Q: The site on this target, a co-chaperone HscB homolog from Cellvibrionales, is mostly helical and mixes oily side chains with charged ones. How can a 63-residue minibinder cover the first kind while accommodating the second?

The target sequence: MINSKSYFAIFSLEIDWNVDLLLLRSRYLNLQKQFHPDKFSMKSTLEKRLAMQTASVINDAYDTLASPLKRAKYLLDLRGYDAQQEKYTSCDGLFLMEQIELREELEMIEGQNQNQNPYQDLSKRLGSLSTKIRHRYESLLNDFSESYAKGLLDNSFSVLAKMQFFAKLLDQVKDLESRLIISD

The starting binder: MKEDLKELLKELPAIDEDAANVLMYIYEEYREEHGDELPEEEWEVFKSFLRTVISNIRKEREQ

Co-folded model of the target and the binder:
């Protein structure tokens, strides 16, 4: 009863880390169709406001549950977890060194691109780096799944913080990939 | 007041469970902010919205 009101309930899903993404998307598209502002264009200002509010909730709920990062944070929020700042950044030195090394490699590839090196070699190096980062990110997703299932919320939050670092690296890799293709 | 709500909430899930879920979420969010009693004006707007949603869904399914 207390947790009956959640983004999971909007889509008739159990509160769980594991989400059937195809089912979630199917239910989202149905709701998007039913609450599209066009369906209320001839209604009162107050009804149109409710329609817009409802559409916004549908979109926020979908964006939250469809994203592993947002889903993880939402699940911890539902458990009443309120981690301190210093605790959410308690990454060990090995992790921080890994981040520095990966960022330096990415910066080196970007710099060599600007110095007219053969872009084919850089594309291979960037692809290899991207694969390495994705594998590490997937490993962290599994770590979150395990710690969350065991109710280890402090550890789950630490894993979430690491997930955020790798997600940011992946965004930077994708950005550079698009620029390598265009720089011709 | 409760009777009106029960009638609307019974009708909507039979038509579209997903729509009922999101509208229940919106209703519960509002009740948490204002308690169990809605101002009459806001209640009438919410009921009109529910009827509009039901009407739109029925029209779509007739096609």

A: It begins with helix 2 lying across target I10, F35, T54 and V57, and helix 3 across target F35, F40, E47 and L50. None of these binders has been made or tested, so every structure and binding effect here is a prediction.

Q: Does S48N make a better binder than the starting design?

A: No, they are predicted to be on par. In helix 3, binder S48 hydrogen-bonds to target E47, whereas asparagine only grazes it. That bond apparently contributes little, and the serine stays.

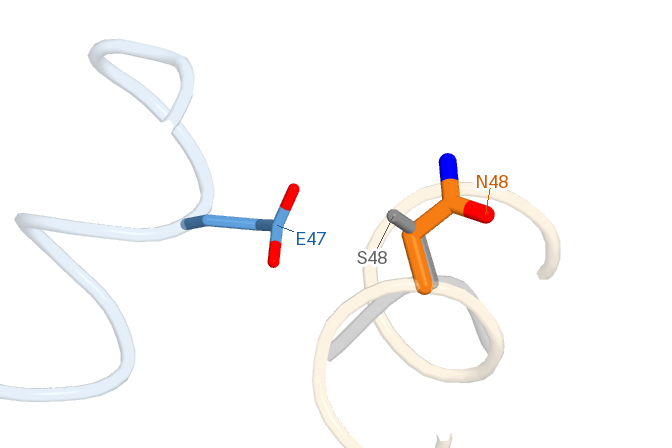
S48N beside target E47, with the old side chain gray, the new one orange and the target residue blue. Throughout, dashed lines are the polar contacts of just the one model drawn; the text follows the consensus of the predictions, so the two can differ.

Q: Is D18L with A19S an upgrade or a downgrade?

A: A predicted upgrade, and both helix 2 mutations carry forward. Binder D18 rests against target R27 and L31, and leucine keeps those neighbors while adding F11. Binder S19 touches target F35, as alanine does. Elsewhere, binder N21 gains a hydrogen bond to the backbone of target A9. Extra nonpolar contact from leucine is a plausible cause, but the two mutations cannot be separated.

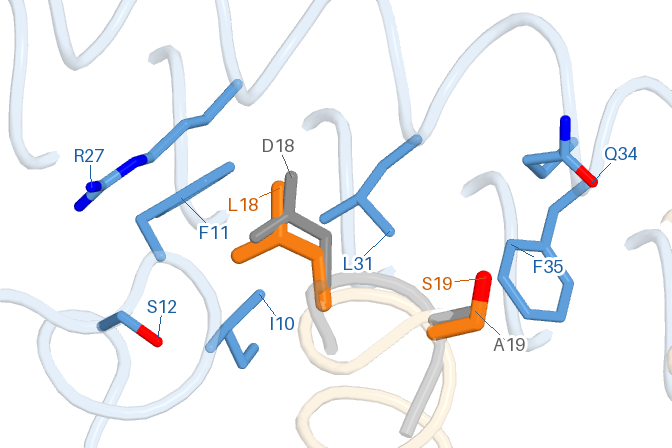
D18L and A19S with target F11, R27, L31 and F35.

Q: Better, worse or a tie for Y30H, E32W, S48R and F49I together?

A: Far worse in the prediction, so none is kept. Binder F49, in helix 3, nestles among target F35, F40, L50 and A51, but isoleucine reaches only L50. In helix 2, W32 cannot form the glutamate's salt bridge to target K5, and H30, like the tyrosine, hardly meets the target. Binder R48 trades a hydrogen bond with target E47 for a salt bridge. The losses may outweigh that gain, though no single mutation can be blamed.

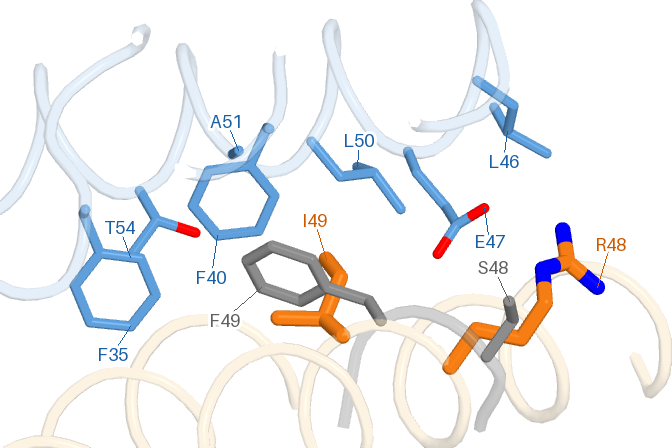
F49I and S48R with target F35, F40, E47, L50 and A51.

Q: Does the variant with K10A, F49L, N56D and I57V beat the best design so far?

A: No, it is expected to bind far more poorly and is dropped. Binder L49 retains the phenylalanine's packing partners, and D56 gains a salt bridge to target K39. Binder positions 10 and 57 have little or no contact either way. However, binder T52 loses target K43 and E47, and binder V53 loses target F40. Helix 3 may sit less snugly, but which mutation causes that is unclear.

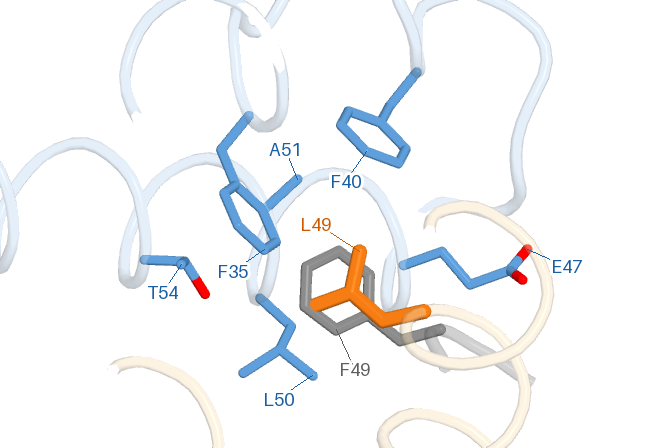
F49L among target F35, F40, L50 and A51.

Q: Upgrade or downgrade for D16I, F46L, S48F and T52Y?

A: A large computed downgrade, so these are left behind. Beforehand, binder S48 and T52 hydrogen-bond to target E47, with T52 also against target F40 and K43, while binder D16 and F46 only skim the surface. The variant cannot be placed reliably, so its contacts are unknown. Aromatic rings in place of small hydroxyl side chains might crowd this stretch of helix 3.

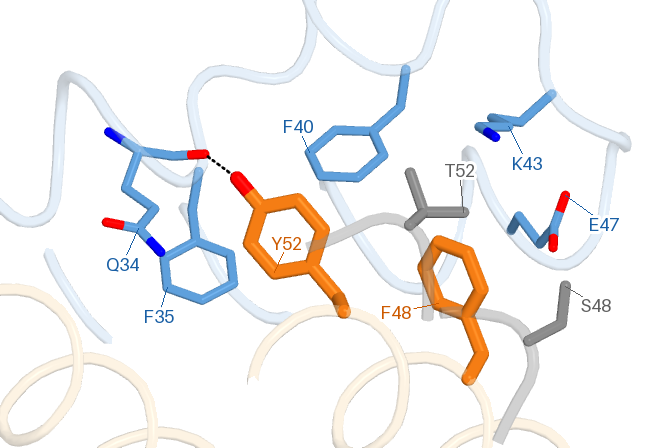
T52Y and S48F with target F40, K43 and E47.

Q: Does L23R alone give a better binder?

A: No, predicted binding is far poorer, and leucine stays. Binder L23, in helix 2, lies against target F35, and with arginine no dependable binding arrangement emerges. The likely difficulty is pulling a long, charged side chain out of water into a nonpolar patch.

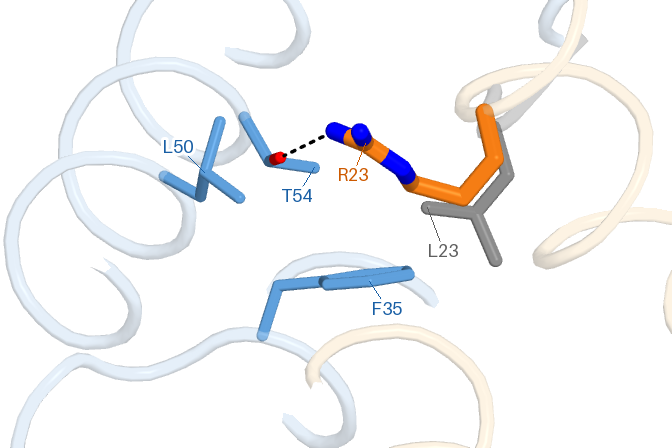
L23R with target F35, L50 and T54.

Q: How would you label L18E with E60Q: better, worse or tie?

A: A predicted tie, and neither is adopted. Binder E18 still lies against target F11, R27 and L31, and adds a salt bridge to R27 and a hydrogen bond to S12. In helix 3, Q60 keeps a hydrogen bond to target Q34 but gives up the salt bridge to K39. The gains and losses may cancel, or both may be small.

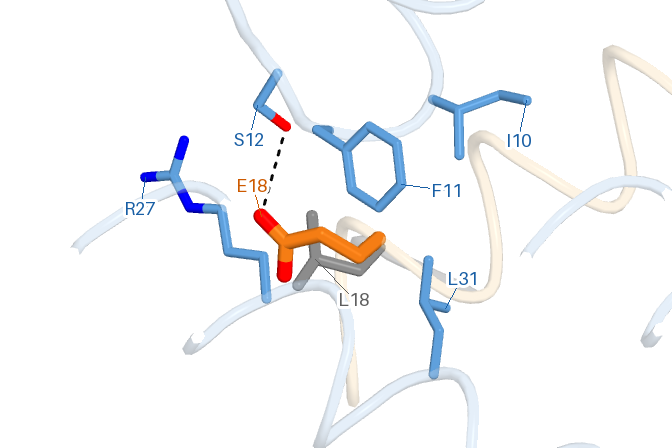
L18E with target F11, S12, R27 and L31.

Q: Is Y30L a step up or down?

A: A step up in the model, making this the best design so far. Binder Y30, in helix 2, only brushes target L50 and Q53, whereas leucine settles against L50. Its neighbor E29 also gains a hydrogen bond to target Q53. A smaller, wholly nonpolar side chain seems to fit the target's leucine better than the tyrosine ring does.

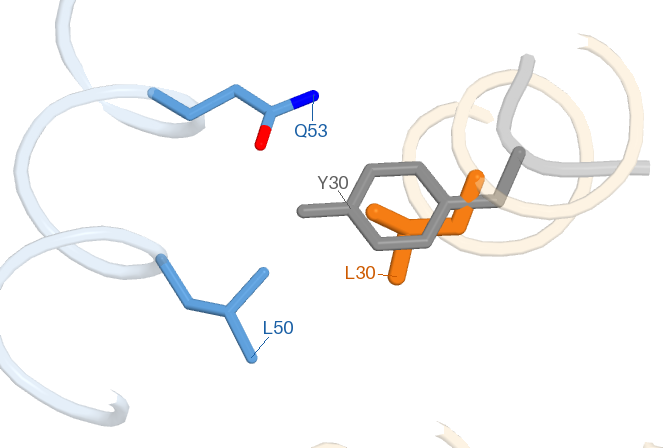
Y30L with target L50 and Q53.

Q: Better, worse or level with V22E, E29M, F49L and I57P?

A: Much worse, as computed, and all are discarded. Binder V22 sits among target I10, F35, T54 and I58, and binder E29 bonds to target Q53, but the variant has no trustworthy placement to compare. Glutamate could bury a charge, methionine would forfeit that bond, and proline could distort helix 3. Their shares, and that of F49L, are unresolved.

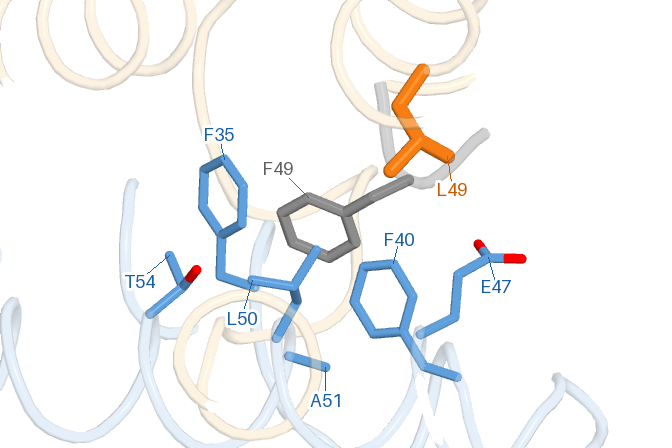
F49L, laid onto the earlier design's pose, with target F35, F40, L50 and A51.

Q: Do P13G, V22I, W43Y and K47G improve on the best design so far?

A: Yes, predicted binding improves, and all four carry forward. Binder I22 keeps target I10, F35 and I58 and exchanges T54 for V57, while binder V45 gains target L50. Binder positions 13, 43 and 47 make no lasting target contact before or after. Isoleucine's extra carbon may fill the nonpolar patch better, but the other mutations could act through the binder's fold.

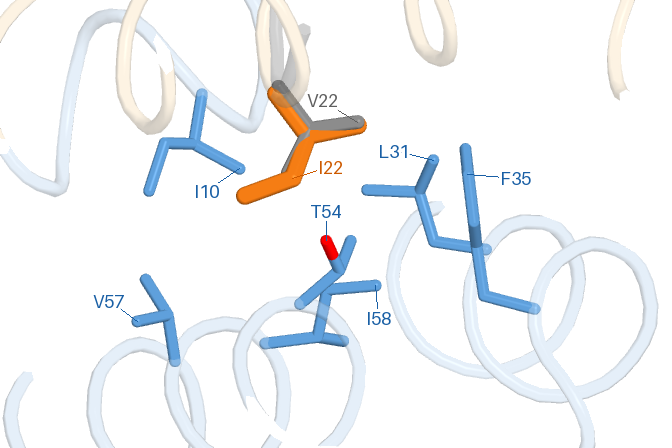
V22I among target I10, F35, T54, V57 and I58.

Q: Are S19W, Y25I, F49H and E60L an upgrade or a downgrade?

A: A steep predicted downgrade, so none is retained. Binder W19 reaches well beyond target F35, but the binder shifts, and its L18 loses target R27. Replacing binder Y25 sacrifices contact with target S6, Y7 and V57, and L60 cannot form the salt bridge to target K39. Binder H49 hydrogen-bonds to target T54 but puts a polar ring in oily surroundings. Tryptophan's bulk may force the shift, although any of these mutations could contribute.

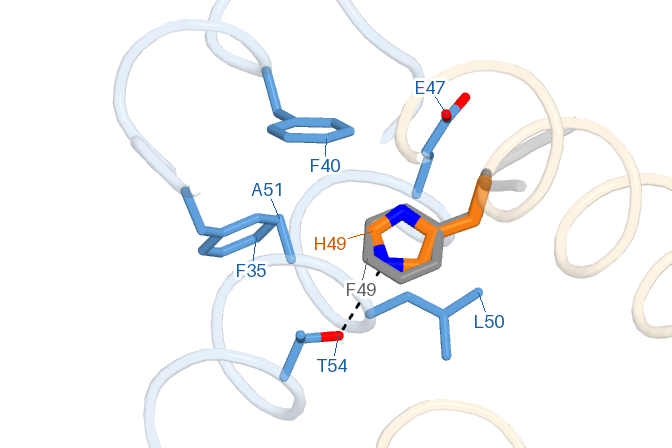
F49H with target F35, F40, L50 and T54.

Q: And F49L by itself: better, worse or tie?

A: A tie in the prediction, so phenylalanine remains. Leucine loses target F35 and T54 but holds F40, E47, L50 and A51, while binder E41 and F46 pick up target L46 and L50, respectively. An aromatic ring appears dispensable here, which suggests that F49L alone does not explain the earlier setbacks that include it.

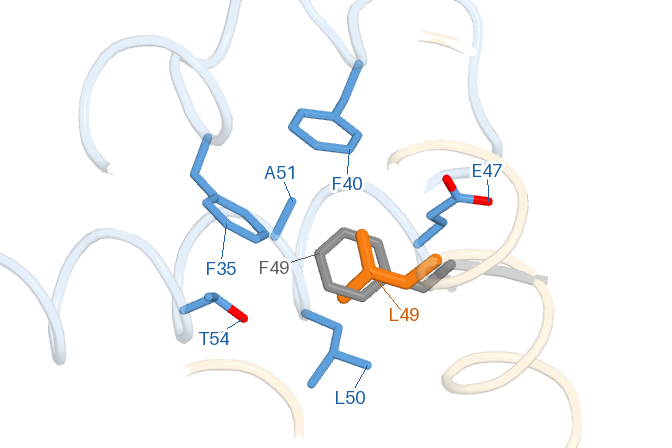
F49L with target F35, F40, E47, L50, A51 and T54.

Q: Is the E33A variant a better binder?

A: No, it is expected to bind about equally and is not kept. This helix 2 position has no persistent target contact as glutamate or alanine, so there is probably little to lose.

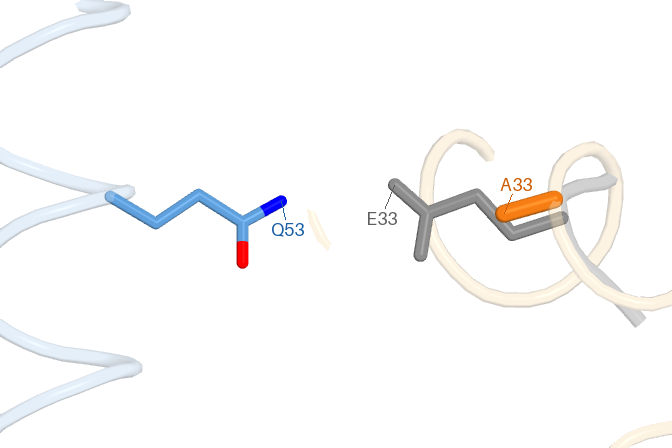
E33A with target Q53.

Q: Does I57A move binding up or down?

A: Neither, the predicted move is sideways, and isoleucine stays. Binder I57, in helix 3, leans on target Q34, which alanine scarcely reaches. This contact with a polar side chain seems to count for little.

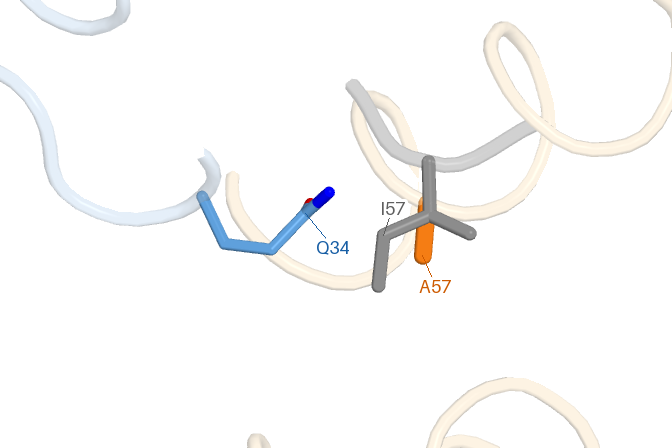
I57A with target Q34.

Q: Better, worse or tie for K59A?

A: A computed tie, leaving lysine in place. Neither side chain engages the target steadily from this helix 3 position, which fits the lack of effect.

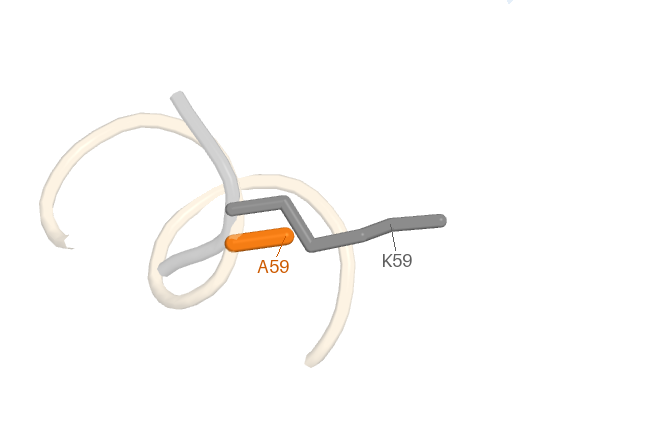
K59A, with no target residue near enough to be drawn.

Q: Which design comes out best overall?

A: The one carrying P13G, D18L, A19S, V22I, Y30L, W43Y and K47G. It is predicted to bind far better than the start, with a confidently modelled interface.

Its sequence: MKEDLKELLKELGAIDELSANILMYIYEELREEHGDELPEEEYEVFGSFLRTVISNIRKEREQ

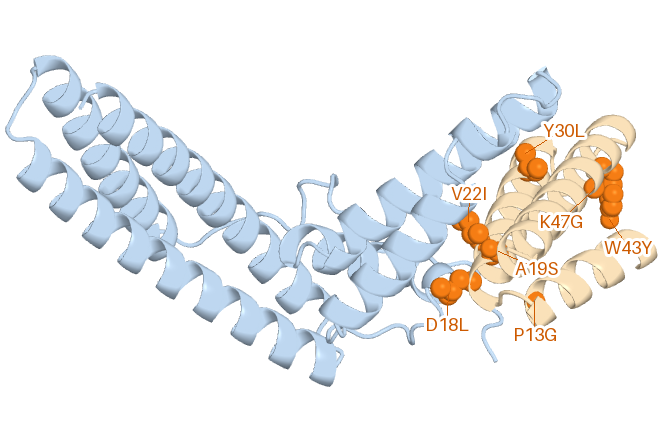
The final complex, with the target pale blue, the binder pale orange and side chains that differ from the start as orange spheres.

Q: What does this target want from a binder?

A: The predictions favor a nonpolar core spread over two helices. On helix 2, that means I22 and L23 against target F35, Y25 along target Y7, I10 and V57, and leucine at 30 against target L50, the only gain traced to a single mutation. Binder position 18 suits a side chain that reaches target F11, such as leucine or perhaps glutamate. On helix 3, phenylalanine or leucine at 49 covers target F40 and L50. Around this core, the favored design pairs binder E32 with target K5, T52 with target E47, and E60 with target K39.

The predictions disfavor arginine at binder position 23. Less certainly, because these come in combinations, they also argue against charge at 22, large rings at 19, 48 and 52, isoleucine at 25, isoleucine or histidine at 49, and proline within helix 3.